A nanobody against a DUF1318 domain

The nanobody covers a largely helical surface of a DUF1318 domain-containing protein from Rhodospirillaceae, where hydrophobic side chains lie among lysines and other polar residues. The structures here are computed, as is every judgment of binding, and nothing has been measured.

Target: MTPTPPTATAHRPGLRRAMLALMAGPVLALSLAAGTAPAAAQSLDQLRANGQVCERPDGLLHVLSGGPGVQQTVDQINQQRLSTYQQVARDTNTKIEQVRIISGEKLRAKYGGCP

Starting nanobody: QVQLQESGGGLVQAGGSLRLSCAASGNISRHYDMGWYRQAPGKERELVASIYIIMPPDYADSVKGRFTISRDNAKNTVYLQMNSLKPEDTAVYYCAAERFLKVSSSPLSEANAGYWGQGTQVTVSS

Here is the predicted structure of the unmutated complex.
Amino acid sequence: MTPTPPTATAHRPGLRRAMLALMAGPVLALSLAAGTAPAAAQSLDQLRANGQVCERPDGLLHVLSGGPGVQQTVDQINQQRLSTYQQVARDTNTKIEQVRIISGEKLRAKYGGCP
Amino acid sequence: QVQLQESGGGLVQAGGSLRLSCAASGNISRHYDMGWYRQAPGKERELVASIYIIMPPDYADSVKGRFTISRDNAKNTVYLQMNSLKPEDTAVYYCAAERFLKVSSSPLSEANAGYWGQGTQVTVSS
């Protein structure tokens, strides 16, 4: 979903409105650059800390708790993982099923598996 | 089989920065998990940073926020950017690699890493 920018919010013209407007421009650019970090990985850290997800043997996440937003986030992460597994399988001439099993074992060892 | 060669070590003042490089002789893209170990005199070797194919990078607590591991697949090189260096960061730094498709319950552990560089000395003076 493309975020239509709610850019009208940060009107904080302290002592110098013209100076703050220029500073607000770089702040917006910095926020967009920070958005290049994998948001799914940051959200995943929170879901793990809350006990809301677990690692399946086949290299995908399973939702333990939470509403539709958690499921949607997990679905997005799983789609990214599958794309990575396809790339690894192609590059190593290995069946994707084997890549997924090996990946699942590494993920479960690091983060814990599903009950 | 991959061969690893570290570079970029040296003497630096406390608070300074260095960037270590680990050049690989083979294609490391999507074939290897990679890490940086260090060993100070009289101490055990410790994993300080790791970069994985399927997981985010990980760091030892002692270096979080100061060190950043990265990978340039086009150059077959892994980097360790070390900022805000402290005298306790003084050590020989080793690059290590493990085949991604080897089954491993402890990726990049010292027992499981199959490939090692020769090491590069980092000395941080106060």

Numbering runs sequentially along each chain rather than by an antibody scheme. At the outset, the binder's CDR1 meets the target around Asp91, CDR2 lies against Tyr85, Leu107 and Lys110, and CDR3 reaches from Val88 to Lys106. Each variant is compared with the working design, the best so far.

We begin in CDR3 with serine 105 to asparagine, where the serine only grazes the target's Ala109. The prediction suggests no real change in affinity, so the starting design stays. Although the pose shifts, asparagine makes the same glancing contact, and probably neither residue contributes much.

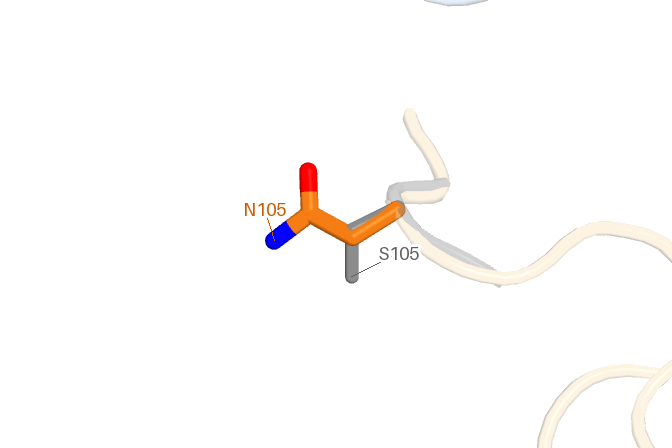
Serine 105 to asparagine, with the old binder laid onto the new pose and no target residue near enough to draw; close-ups show old side chains gray, new ones orange and target residues blue. The close-ups each come from a single predicted structure, whose polar contacts are dashed; some don't hold up in repeat predictions, and the text doesn't count them.

Next come tyrosine 52 to threonine and leucine 101 to tyrosine. The CDR2 tyrosine brushes the target's Lys110, while the CDR3 leucine packs against its Thr92, Thr94, Val99 and Ile102. With both changes, the working design is predicted to remain by far the better binder. No reliable pose emerges. Tyrosine may be too bulky for the leucine's site, but either change could be responsible.

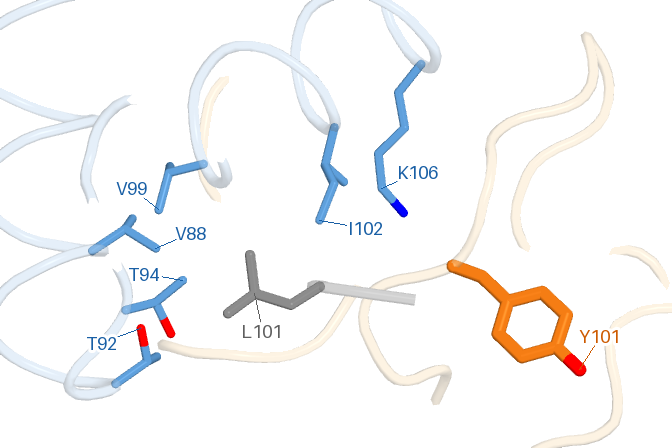
Leucine 101 to tyrosine, laid onto the earlier pose, with the target's Val88, Thr92, Thr94, Val99, Ile102 and Lys106.

Proline 56 to serine replaces a CDR2 residue that lightly touches the target's Ala41 and Tyr111. Predicted binding improves, and this becomes the working design. The pose shifts, and position 56 now makes backbone hydrogen bonds with the target's Lys110 and Tyr111, while the binder's Asp33 loses its salt bridge to Lys106. A small polar residue without proline's ring plausibly lets the loop settle closer.

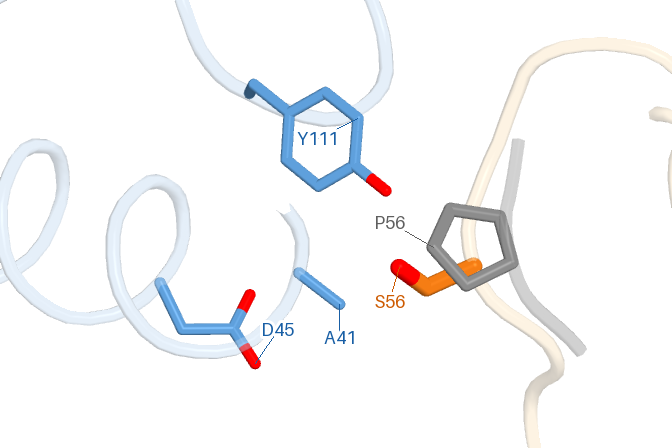
Proline 56 to serine, with the target's Ala41, Asp45 and Tyr111.

Aspartate 58 to alanine is paired with glutamate 98 to glutamine. The CDR2 aspartate forms a salt bridge with the target's Lys110, and the CDR3 glutamate just reaches its Lys106. Relative to the working design, the modelled association weakens, and both are dropped. Alanine has no lasting contact, glutamine stays marginal, and the binder's Ile54 leaves the target's Thr84. Removing two negative charges near lysines may be the cost, though their shares cannot be separated.

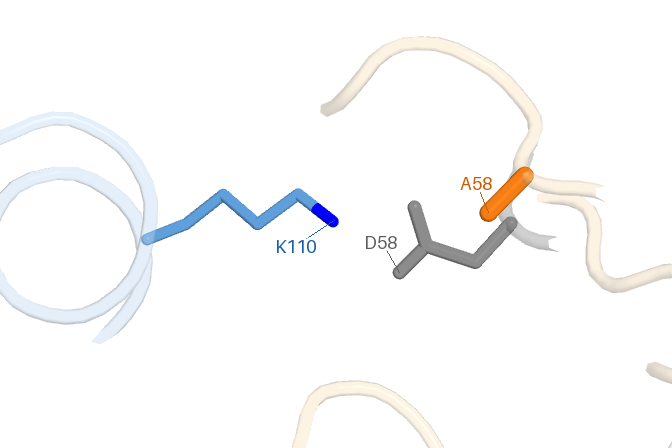
Aspartate 58 to alanine, with the target's Lys110.

Leucine 101 to aspartate alters a side chain now resting on the target's Val88, Thr92, Thr94, Val99 and Ile102. The calculation points to a loss of affinity, so leucine stays. Aspartate only skims Ile102, and the return of the salt bridge from the binder's Asp33 to Lys106 does not compensate. A short, charged side chain seems poorly suited to this largely nonpolar patch.

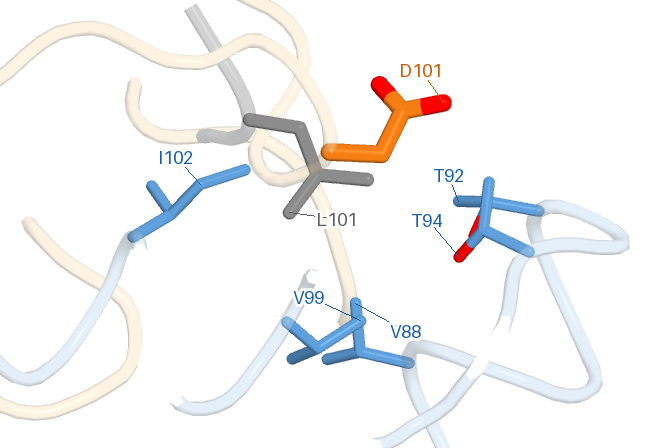
Leucine 101 to aspartate, with the target's Val88, Thr92, Thr94, Val99 and Ile102.

Methionine 55 to isoleucine comes with phenylalanine 100 to leucine. The CDR2 methionine lies against the target's Lys106, Leu107, Lys110 and Tyr111. The CDR3 phenylalanine packs on its Val88, Ser103 and Lys106, with a backbone hydrogen bond to that lysine. Here the working design keeps a large predicted lead. The variant has no trustworthy pose. Both replacements are hydrophobic, so shape may matter, whether through isoleucine's early branch or the missing ring.

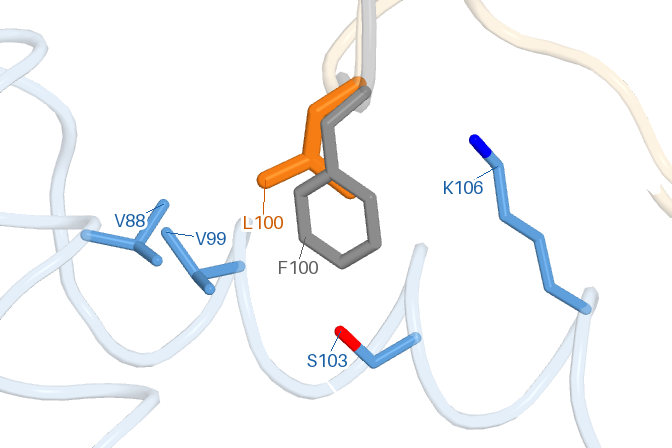
Phenylalanine 100 to leucine, with the target's Val88, Val99, Ser103 and Lys106.

Another variant combines asparagine 27 to lysine, at a CDR1 position with no persistent contact, and phenylalanine 100 to serine, at the ring lying on the target's Lys106. Computed binding falls sharply, and neither is kept. The new lysine finds no partner, and serine retains only the backbone hydrogen bond. As the pose shifts, the binder's Asp33 regains its salt bridge, but its Leu101 leaves Thr94 and its Lys102 loses a backbone bond to Lys106. Losing the ring's packing is the likelier cause, though it is not isolated.

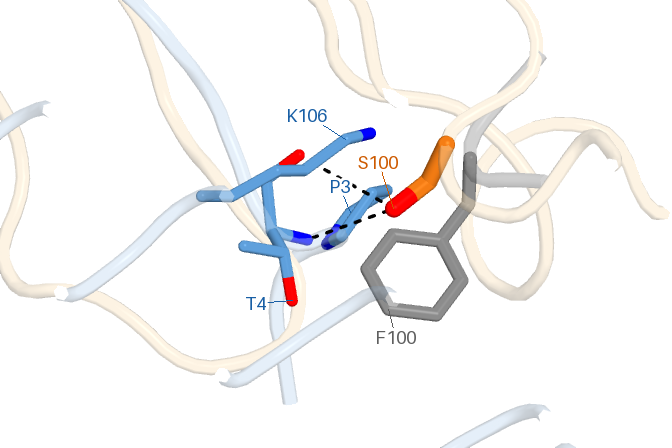
Phenylalanine 100 to serine, with the old binder laid onto the new pose and the target's Pro3, Thr4 and Lys106.

Methionine 55 to leucine is tried with lysine 102 to phenylalanine. The methionine spans the target's Lys106, Leu107, Lys110 and Tyr111, and the CDR3 lysine makes a backbone hydrogen bond with Lys106. The predicted association strengthens, and both enter the working design. Leucine holds the methionine's partners except Tyr111, and phenylalanine preserves the backbone bond. The binder's Arg30 gains a backbone bond with Gln87 and its His31 reaches Val88, while its Ile54 leaves Thr84. Leucine's fit or one fewer positive charge near the target's lysines could explain the gain.

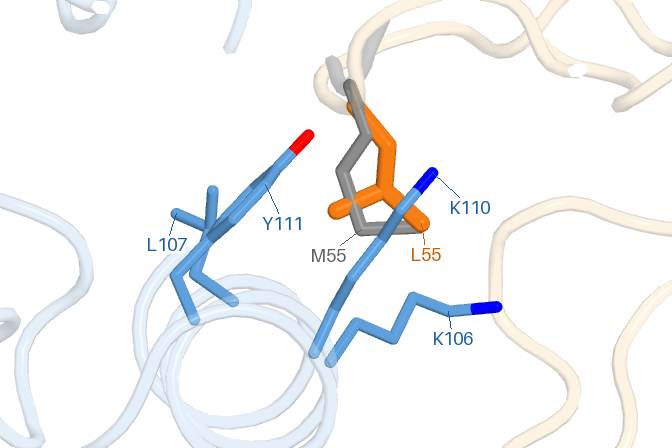
Methionine 55 to leucine, with the target's Lys106, Leu107, Lys110 and Tyr111.

Four changes then arrive together: isoleucine 28 to threonine and serine 29 to isoleucine in CDR1, isoleucine 54 to valine in CDR2, and alanine 111 to glutamate in CDR3. Only the binder's Ile54 has steady contacts, with the target's Arg81, Tyr85 and Leu107. The prediction indicates a gain in affinity, and all four are carried forward. Threonine now packs on the target's Asp91, valine keeps Tyr85 and Leu107, and the other two remain out of steady contact. The binder's Arg30 also no longer sits near the target's Arg90, which may relieve repulsion. No single change can claim the credit.

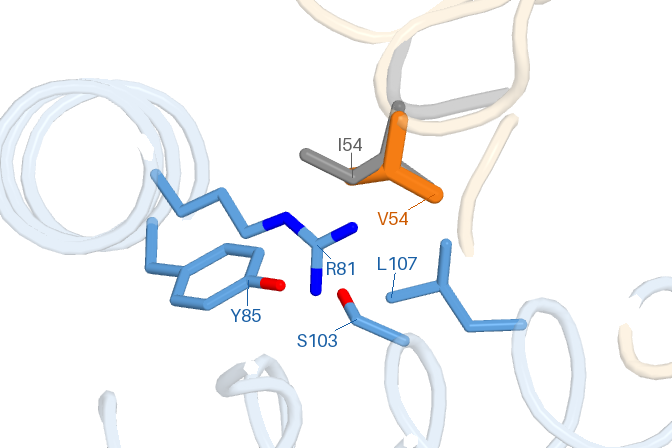
Isoleucine 54 to valine, with the target's Arg81, Tyr85, Ser103 and Leu107.

Serine 56 to leucine replaces a residue that by now hydrogen bonds to the target's Arg48, besides making a backbone bond with Tyr111. The working design is expected to bind much better than this variant, and stays. Leucine keeps the backbone bond but loses Arg48, suggesting that serine's hydroxyl or small size matters beyond the mere absence of proline.

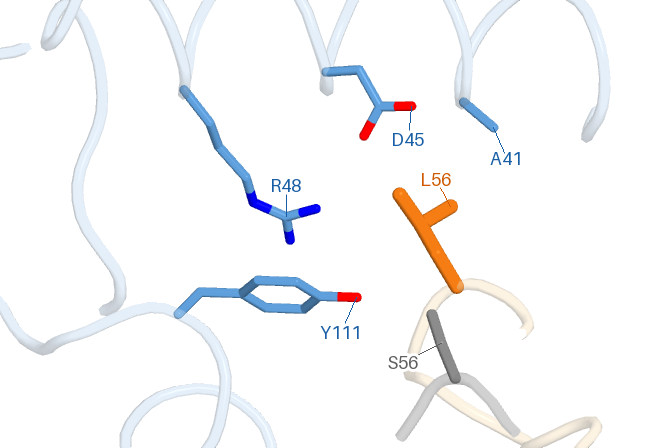
Serine 56 to leucine, with the target's Ala41, Asp45, Arg48 and Tyr111.

The next variant carries isoleucine 53 to glutamine, serine 56 to glycine, phenylalanine 100 to tyrosine and serine 104 to proline. The CDR2 isoleucine grazes the target's Thr84 and Val88, serine 56 bonds with Arg48 and Tyr111, the phenylalanine rests on Ser103 and Lys106, and serine 104 has no stable partner. Modelled binding is greatly reduced, and the set is discarded. Without a dependable pose, there are no contacts to tell us which change is at fault.

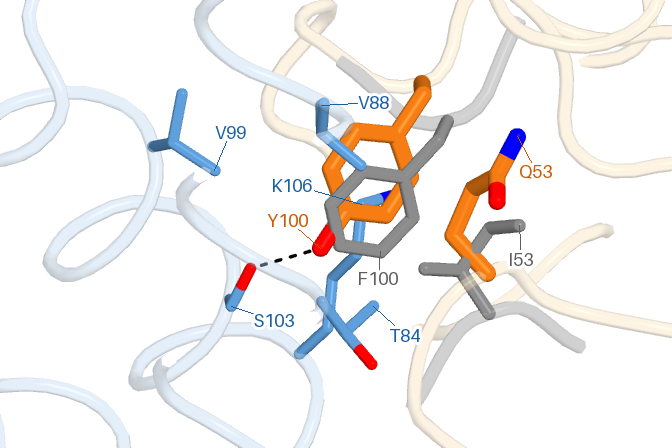
Phenylalanine 100 to tyrosine and isoleucine 53 to glutamine, with the target's Thr84, Val88, Val99, Ser103 and Lys106.

Serine 56 to phenylalanine again changes the partner of the target's Arg48 and Tyr111. The computed association is much weaker, so serine remains. The ring packs on the target's Leu44, but both hydrogen bonds disappear. Although the binder's Asp33 recovers its salt bridge, its His31 and Leu101 lose Val88, and its Phe100 stops packing on Lys106. Bulk here appears to unsettle all three loops.

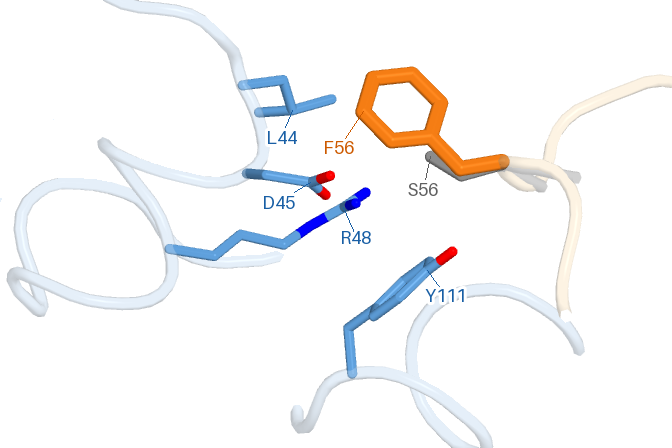
Serine 56 to phenylalanine, with the target's Leu44, Asp45, Arg48 and Tyr111.

Threonine 28 to glutamine lengthens the CDR1 residue that packs on the target's Asp91. The prediction signals a large loss of affinity, and threonine is retained. The pose shifts and glutamine finds no steady contact. Since isoleucine had none either, this spot may prefer a side chain that is both short and polar.

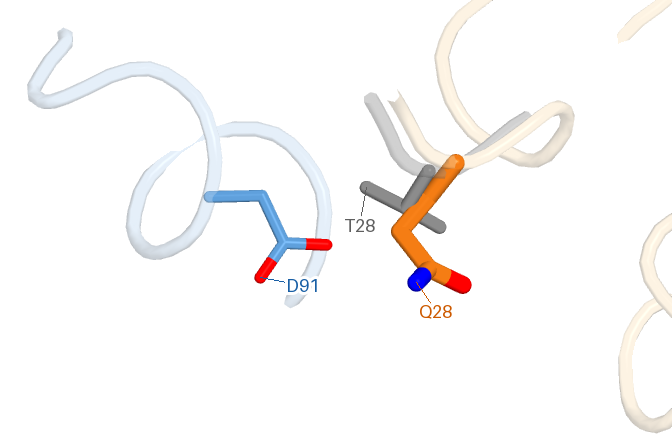
Threonine 28 to glutamine, with the target's Asp91.

Aspartate 58 to glutamine accompanies valine 103 to isoleucine. The aspartate pairs with the target's Lys110, and the CDR3 valine packs on its Ile102. The variant is predicted to roughly match the working design, which stays in place. In a shifted pose, isoleucine keeps the valine's contact and glutamine only brushes Lys110. The salt bridge may therefore be dispensable, unless the isoleucine offsets its loss.

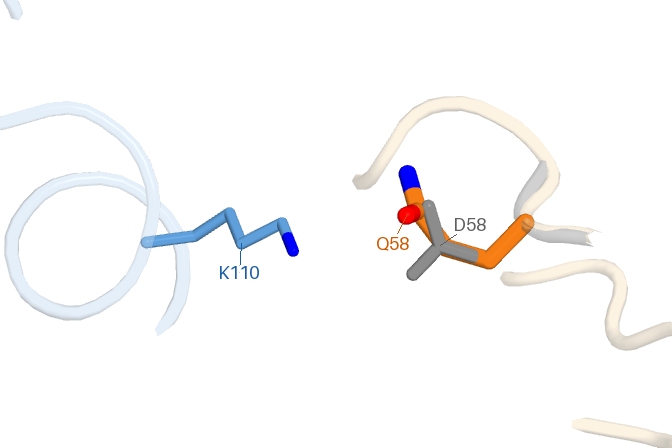
Aspartate 58 to glutamine, with the target's Lys110.

Isoleucine 53 to threonine is combined with leucine 101 to tryptophan. The isoleucine skims the target's Thr84 and Val88, while the leucine covers Val88, Thr92, Thr94, Val99 and Ile102. Predicted binding drops steeply, and neither is adopted. Threonine keeps the same faint contacts, but tryptophan packs only on Val99. The large ring probably cannot sit where leucine does, although threonine may share the blame.

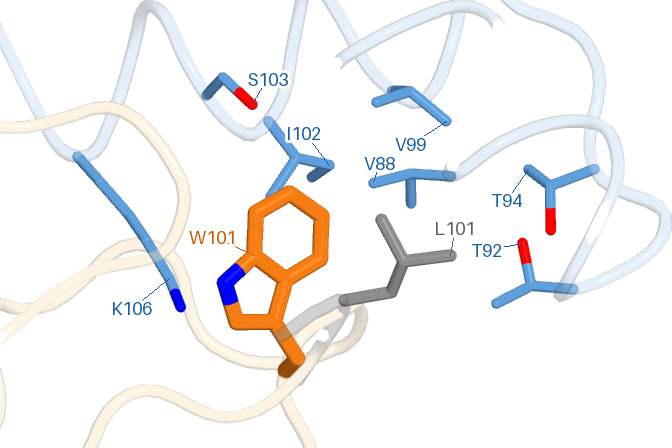
Leucine 101 to tryptophan, with the target's Val88, Thr92, Thr94, Val99, Ile102, Ser103 and Lys106.

Valine 54 to threonine swaps a methyl for a hydroxyl on a side chain packed against the target's Tyr85 and Leu107. The modelled association weakens greatly, so valine stays. Threonine lies on Arg81 and Tyr85 and gives up Leu107. The binder's Leu55 also loses Leu107 and Lys110, and its His31 loses Asp91, despite new contacts from its Asp33, Tyr52 and Ile53. Because the two side chains are so alike in shape, polarity is the likely problem.

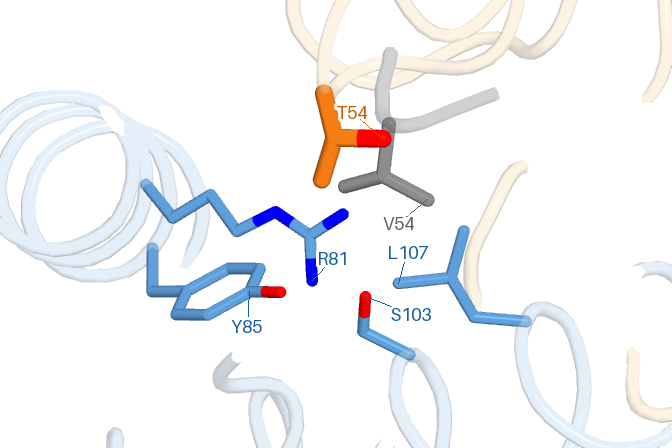
Valine 54 to threonine, with the target's Arg81, Tyr85, Ser103 and Leu107.

The best design overall thus carries Thr28, Ile29, Val54, Leu55, Ser56, Phe102 and Glu111. It is predicted to bind far better than the starting nanobody, with a confidently modelled interface.

Final nanobody: QVQLQESGGGLVQAGGSLRLSCAASGNTIRHYDMGWYRQAPGKERELVASIYIVLSPDYADSVKGRFTISRDNAKNTVYLQMNSLKPEDTAVYYCAAERFLFVSSSPLSEENAGYWGQGTQVTVSS

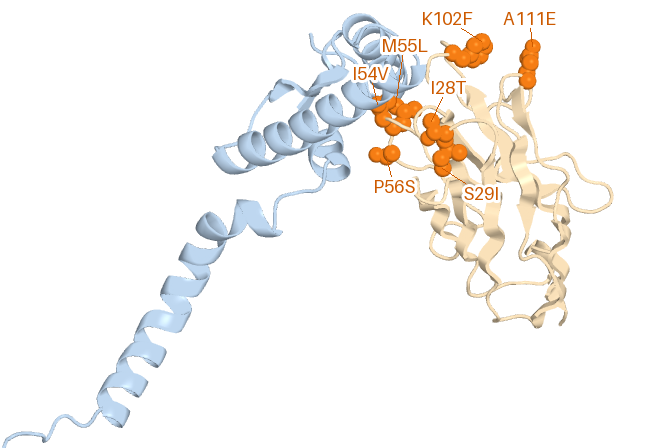
The final complex, with the target pale blue, the binder pale orange and side chains that differ from the start as orange spheres.

For this target, the predictions favor closely fitting hydrophobic side chains with polar contacts around them. In the binder's CDR3, leucine at 101 suits the target patch of Val88, Thr92, Thr94, Val99 and Ile102. Phenylalanine at 100 lies on Ser103 and Lys106, and positions 100 and 102 both make backbone bonds with that lysine. In CDR2, nonpolar valine at 54 and leucine at 55 cover the target's Tyr85, Leu107, Lys110 and Tyr111, while a small, polar serine at 56 bonds with Arg48 and Tyr111. In CDR1, threonine at 28, arginine at 30 and histidine at 31 gather around the target's Asp91. The salt bridges from binder positions 33 and 58 appear less important.

The predictions argue against bulky hydrophobic residues at binder position 56, a hydroxyl at 54, glutamine at 28 and a negative charge at 101. Large rings at 101 and replacements for phenylalanine 100 also look unfavorable, though these were only tried alongside other changes.